The target is a bacterial protein containing a polymerase beta nucleotidyltransferase domain.

Target sequence: MVKAEIESVVKRYISVLKETGFTIDHAYIYGSCARGDNSSDSDIDIMLVSDMFDTDDDGILSSPWLYTVKVDHRIEPVAVGSRRFKSDTGSPLIEIVKKEGVKIM

Its site combines a largely hydrophobic helical face with an acidic loop and a neighbouring strand. A 65-residue minibinder lays two helices across it.

Starting binder: QKKKKSKIETIEKFERAVAFALEILREMKEFAEQNGFGEEFRKIIKEAKKPAKKILEKVKKIMEQ

Predicted complex (target, then binder):
């Protein structure tokens, strides 16, 4: 169960990304914040799923970091392409998110 | 005018380099977790991200001026 304060932060972050021009199809909270065992020092782990991330361009894949600190310094984004999210069975992280992630959008 | 535009382009390149470094640190943490590295190693990675996030915050502030 995700704490209300964490959910609010994540929704604000996604709004900032969309205002900047990101096309975010789905977003999941995972890690300790999704399990509810997070502390005040815990990262806020977010997987962002979008067609725009179906690329090998490091600039695009790292770009969500550009907007973390103006929202909350605990935010830890992972950019995953929609095609990869749907069909990649070899990624332990994607499988964890599919099983235990909390879908925010 | 050209000098100011060149300074902005340089700062933007620096900003993107910091974002890339943060992504590398995130990947290193994931690698460590997948391979059973101890809490000490994960703690070191977490501490390394703090100064990088501070640099990103400062660069963003400069770009807003």
């Amino acid at each position: 169960m995700v704490k209300a304060e964490i959910e609010s932060v994540v929704k604000r972050y996604i709004s900032v990304l969309k205002e900047t021009g990101f096309t975010i199809d789905h977003a999941y909270i995972y890690g300790s914040c999704a399990r509810g065992d997070n502390s005040s020092d815990s990262d806020i782990d977010i997987m962002l799923v979008s067609d725009m991330f179906d690329t090998d361009d490091d600039g695009i894949l790292s770009s969500p970091w550009l907007y973390t600190v103006k929202v909350d310094h605990r935010i830890e984004p992972v950019a995953v392409g929609s095609r990869r999210f749907k069909s990649d069975t070899g990624s332990p992280l994607i499988e964890i998110v599919k099983k235990e992630g909390v879908k925010i959008m | 005018q050209k000098k100011k535009k060149s300074k902005i382009e340089t700062i933007e390149k620096f900003e993107r380099a910091v974002a890339f470094a943060l992504e590398i640190l995130r990947e290193m943490k994931e690698f460590a977790e997948q391979n059973g590295f101890g809490e000490e190693f994960r703690k070191i990675i977490k501490e390394a991200k703090k100064p990088a996030k501070k640099i990103l915050e400062k660069v963003k502030k400069i770009m807003e001026q």

The target's helical face presents W65, L66, V69 and K70, the loop carries D41 and D43, and the strand supplies E76 and V78, while P92 and L93 sit on another helix. Structures and outcomes alike are computed, not measured: each effect comes from comparing predicted interfaces. All mutations are in the binder, and each variant is built on the running best.

## Variant 1: K49->N

K49, on the binder's second helix, forms salt bridges with target D43 and E76. The K49->N variant is predicted to bind far more weakly than the starting design, which stays. No reliable pose emerges, but asparagine, short and neutral, probably gives up both bridges and offers little in return.

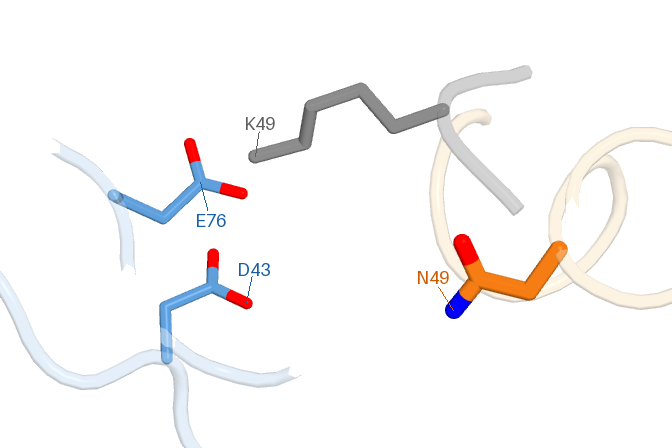
K49->N is laid onto the earlier pose by target D43 and E76, with the old side chain gray, the new one orange and target residues blue. In every panel, a dashed line is a polar contact in that particular model; the text counts only contacts that most of the models share.

## Variant 2: L22->V + E23->K + K53->N

On the first helix, L22 rests against target W65, while E23 hydrogen-bonds to it and touches target S62. On the second, K53 pairs with target E76 and hydrogen-bonds to the backbone of target H73. With these mutations, the running best remains by far the better predicted binder. The variant cannot be placed with confidence, and the loss cannot be assigned to any one mutation.

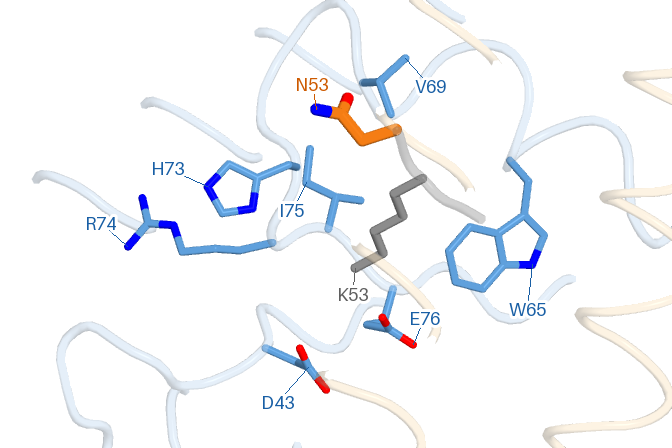
K53->N is overlaid on the earlier pose among target W65, H73, E76 and their neighbours.

## Variant 3: K49->M

Methionine replaces the lysine that bridges target D43 and E76. Predicted affinity climbs, and K49->M is carried forward. M49 lies against target W65 and E76, and binder K29 gains a salt bridge to E76. Since asparagine also removes the charge yet fares badly, the likely advantage is a long nonpolar side chain that reaches the tryptophan ring.

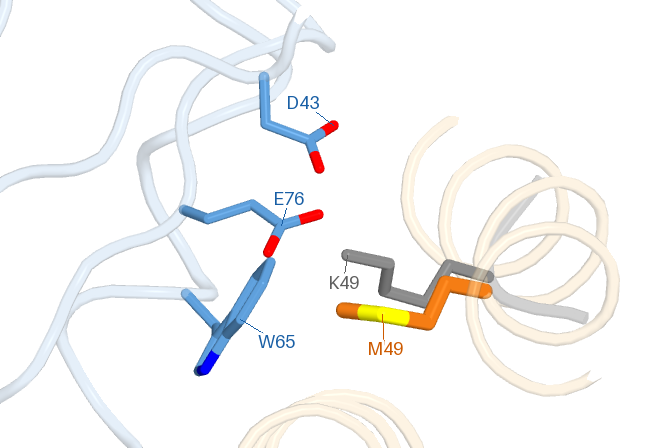
K49->M is shown with target D43, W65 and E76.

## Variant 4: K29->R + M49->N

Binder K29 now pairs with target D43 and E76, and M49 contacts target W65 and E76. With both replaced, modelled binding moves sharply downward, and the pair is dropped. The pose is uncertain. Asparagine at 49 is the natural suspect, given its earlier showing, but the effect of K29->R is not isolated.

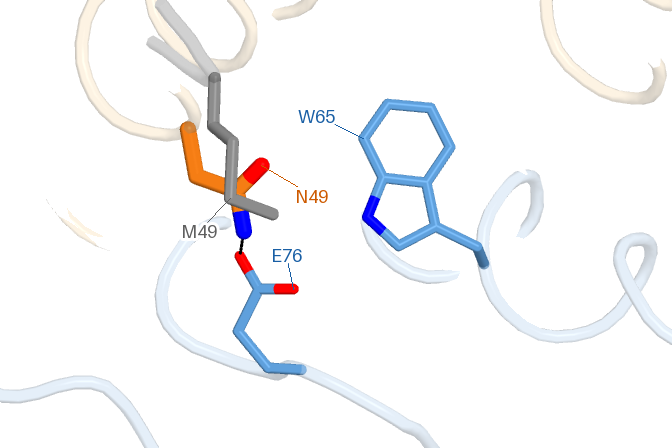
M49->N appears beside target W65 and E76.

## Variant 5: Q34->D

Q34, on the first helix, leans on target P92. The variant's predicted binding is weaker than that of the running best, so glutamine stays. D34 still touches the proline and binder K53 gains a bridge to target D43, but binder K46 loses its hydrogen bond to target D41 and binder L56 leaves target L66. A carboxylate is costly to strip of water and probably suits this nonpolar patch poorly.

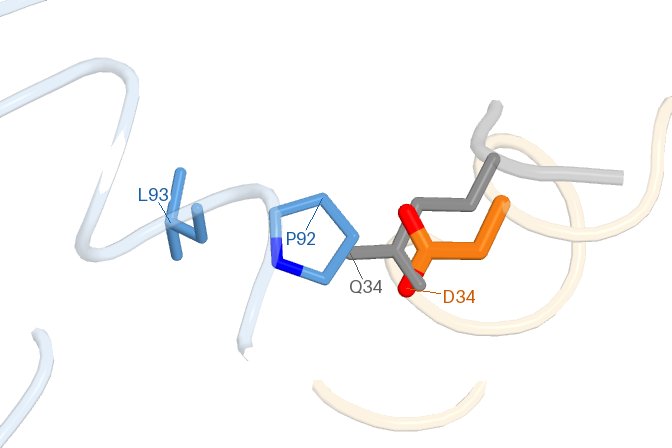
Q34->D is shown with target P92 and L93.

## Variant 6: K46->E

K46, on the second helix, hydrogen-bonds to the backbone of target D41. If its charge is reversed, the running best remains the better binder in the prediction. The hydrogen bond disappears, E46 sits near target D43, and binder M49 loses contact with target E76. Repulsion from the acidic loop is a plausible cause.

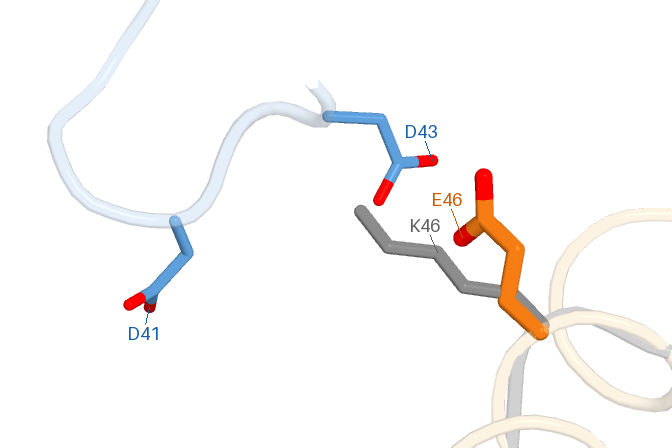
K46->E appears with target D41 and D43.

## Variant 7: E57->V

E57, further along the second helix, lies against target V69. Where valine takes its place, computed affinity is preserved, and the running best stands. V57 keeps that contact, while binder L56 and K60 lose their packing against target L66. Extra hydrophobicity here apparently brings no net benefit.

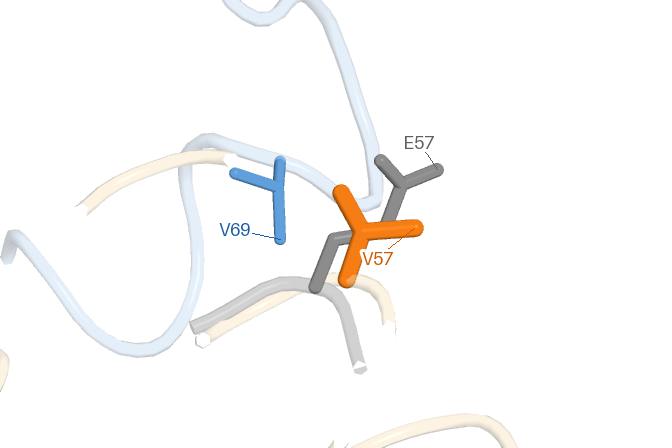
E57->V is shown beside target V69.

## Variant 8: E57->K + K60->D

Binder E57 touches target V69, and K60 rests on target L66 and hydrogen-bonds to its backbone. With both charges reversed, the direction of predicted binding is upward, and both mutations are kept. K57 still meets V69, while D60 contacts target V69 and K70 and forms a salt bridge with the latter. Binder M49 loses its contact with target E76. The new ion pair is a likely source of the gain, although neither mutation is tested alone.

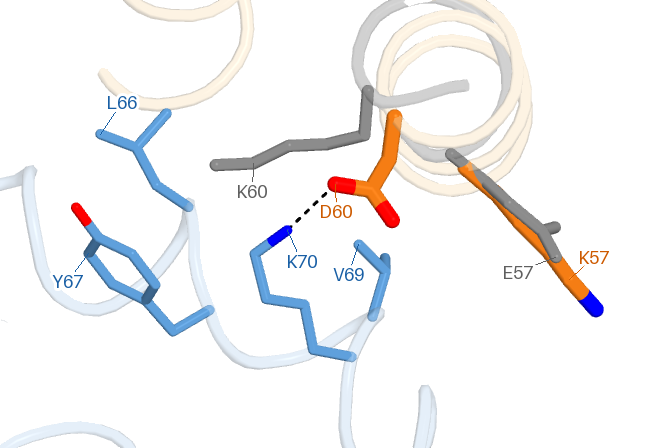
E57->K + K60->D is shown with target L66, Y67, V69 and K70.

## Variant 9: K13->A + E15->A + Q34->I

On the first helix, K13 has no lasting contact with the target, E15 grazes target L66, and Q34 meets target P92. This variant's modelled binding is stronger than that of the running best, and all three mutations are carried forward. A13 stays off the interface, A15 still grazes L66, and I34 sits on P92. Elsewhere, binder E64 gains a salt bridge to target K70. Isoleucine may suit the proline ring and the alanines may steady the helix, but the credit cannot be divided.

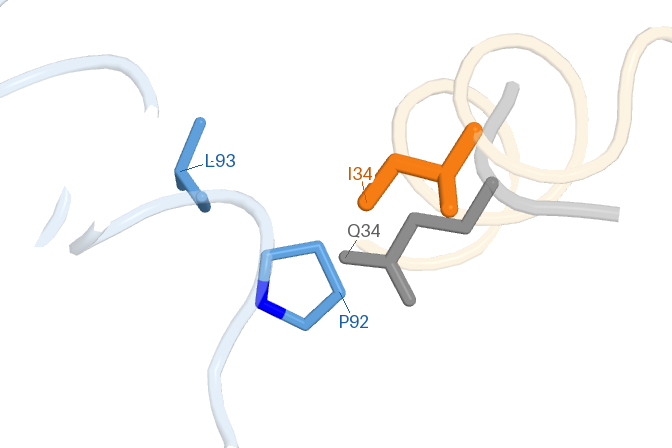
Q34->I appears with target P92 and L93.

## Variant 10: R26->N

R26 reaches from the first helix to target W65 and V78. If it is shortened to asparagine, the running best is expected to bind better, and so keeps its place. N26 retains W65 but loses V78. Binder E30 gains a hydrogen bond to target Y30 while nearing the like-charged target D45, and binder K46 replaces K53 in a bridge to target D43. Arginine's reach, and perhaps its charge, seem to matter.

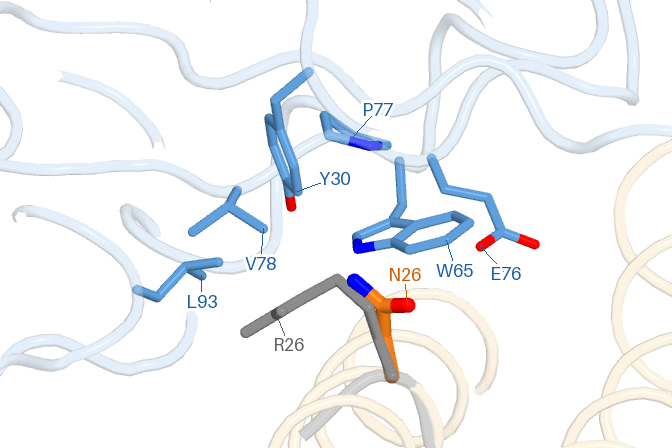
R26->N is shown among target Y30, W65, E76, P77, V78 and L93.

## Variant 11: N35->Y

N35, on the first helix, makes no persistent contact with the target. With tyrosine there, predicted affinity holds level, and the mutation is not kept. Y35 also finds no steady partner, which probably explains the indifference.

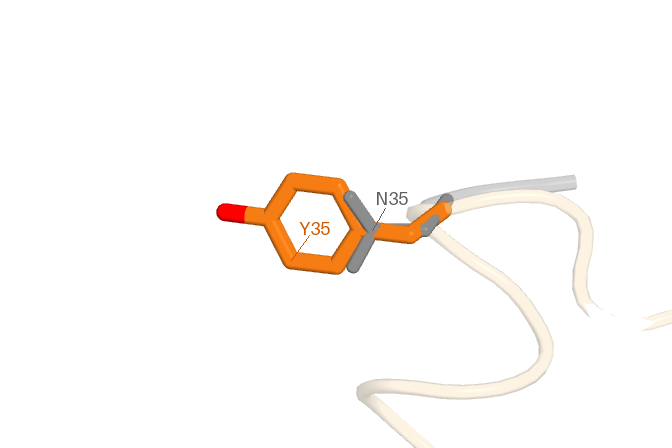
N35->Y is shown with no target residue near enough to draw.

## Variant 12: F20->I

F20, on the first helix, lies against target D58. Computed binding shows no clear movement either way, and phenylalanine stays. I20 only brushes target D58, G59 and S62. Binder A19 gains contact with S62, and binder K53 loses its bridge to target D43. The aromatic ring appears dispensable.

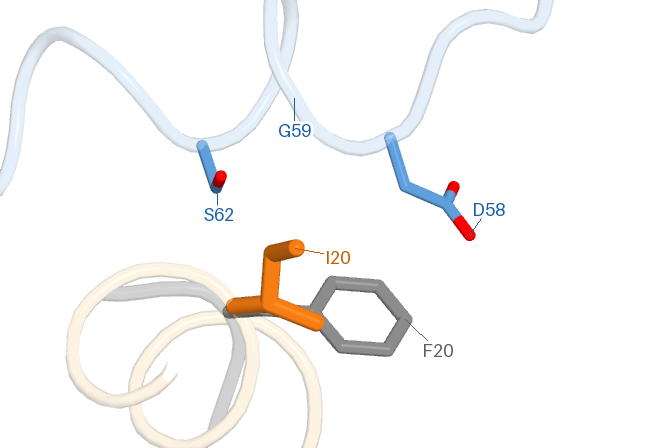
F20->I appears with target D58, G59 and S62.

## Variant 13: A17->G + N35->Y

Neither A17 nor N35, both on the first helix, engages the target steadily. The variant's predicted binding is on par with that of the running best, which is retained. Both new residues stay off the interface, and glycine's tendency to loosen helices has no evident cost here.

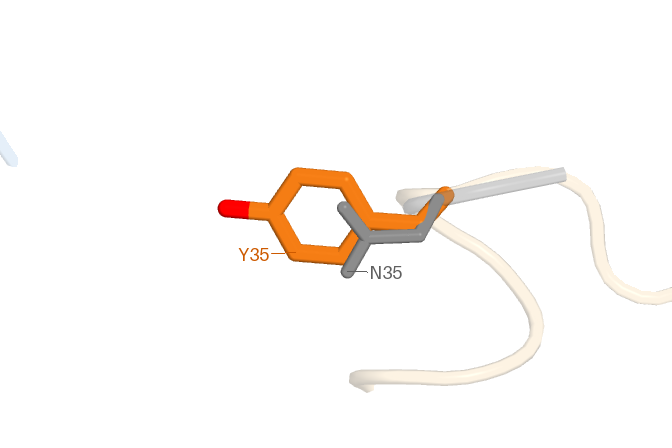
N35->Y is drawn without target residues, as none lies close enough.

## Variant 14: I34->L

Binder I34 rests on target P92. If leucine replaces it, the running best is matched in the prediction and remains in place. L34 keeps the proline contact. Taken with the aspartate result, this suggests that nonpolar character matters more here than branching.

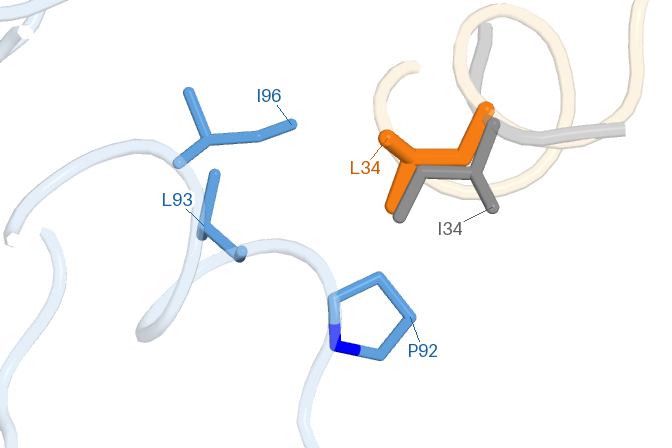
I34->L is shown with target P92, L93 and I96.

## Variant 15: R26->E + K53->R

Binder R26 lies against target W65 and V78, while K53 bridges target D43 and E76 and hydrogen-bonds to the backbone of target H73. Where both are changed, predicted affinity falls steeply, and the pair is discarded. E26 keeps its packing partners but sits close to target D45 and E76. R53 retains the E76 and H73 bonds and adds contacts with target W65 and the backbone of target I75, while its D43 bridge passes to binder K46. Binder K57 loses its packing on target V69. Repulsion at position 26 is the likeliest cause, though R53 may contribute.

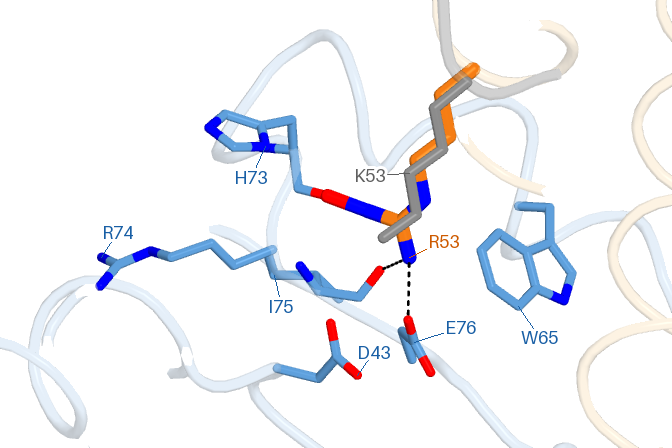
K53->R appears among target D43, W65, H73, R74, I75 and E76.

## Variant 16: E30->S + L56->R + D60->S

Binder E30 touches target L93, L56 covers target L66 and V69, and D60 meets V69 and pairs with target K70. Modelled binding heads far downward, and none of these mutations is kept. No dependable pose is found. Placing a charge on a hydrophobic patch and removing a salt bridge could both hurt, but the three effects cannot be separated.

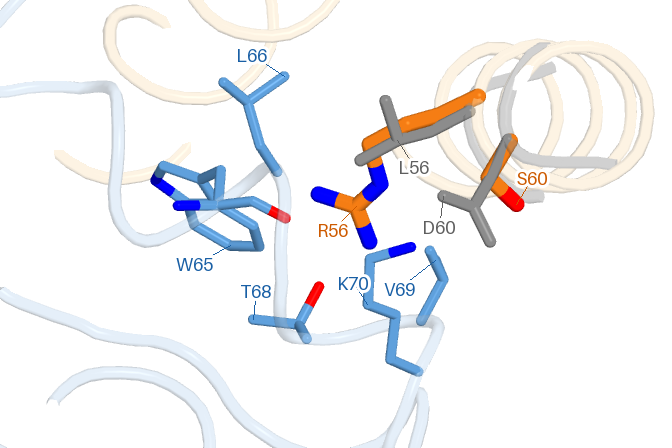
L56->R + D60->S is laid onto the earlier pose by target W65, L66, T68, V69 and K70.

## The resulting design

The overall best is variant 9, which carries K13->A + E15->A + Q34->I + K49->M + E57->K + K60->D. It has a confidently modelled interface and is predicted to bind far better than the starting design.

Final binder: QKKKKSKIETIEAFARAVAFALEILREMKEFAEINGFGEEFRKIIKEAMKPAKKILKKVDKIMEQ

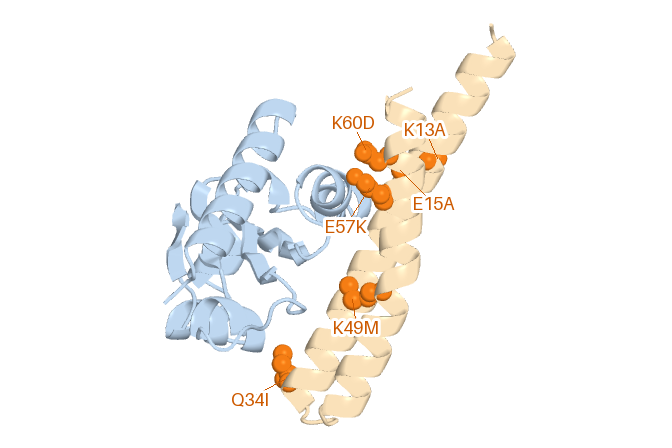
The final complex shows the target in pale blue and the binder in pale orange, with side chains that differ from the start as orange spheres.

The predictions favor a binder that covers target W65, L66 and V69 with nonpolar surface. Methionine at binder position 49 and arginine at 26 have the most direct support. Binder L22 and L56 add packing and E23 hydrogen-bonds to the tryptophan, though these are changed only in combination. At binder position 34, isoleucine and leucine serve equally against target P92.

Around this core, the predictions favor complementary charge: binder K29, K46 and K53 toward the target's acidic loop and E76, and binder D60 and E64 toward target K70. Binder positions 17, 20, 35 and 57 tolerate the substitutions tried. The changes to avoid are asparagine at 26 or 49, an acid at 34 or 46 and, on less direct evidence, an acid at 26 or arginine in place of L56.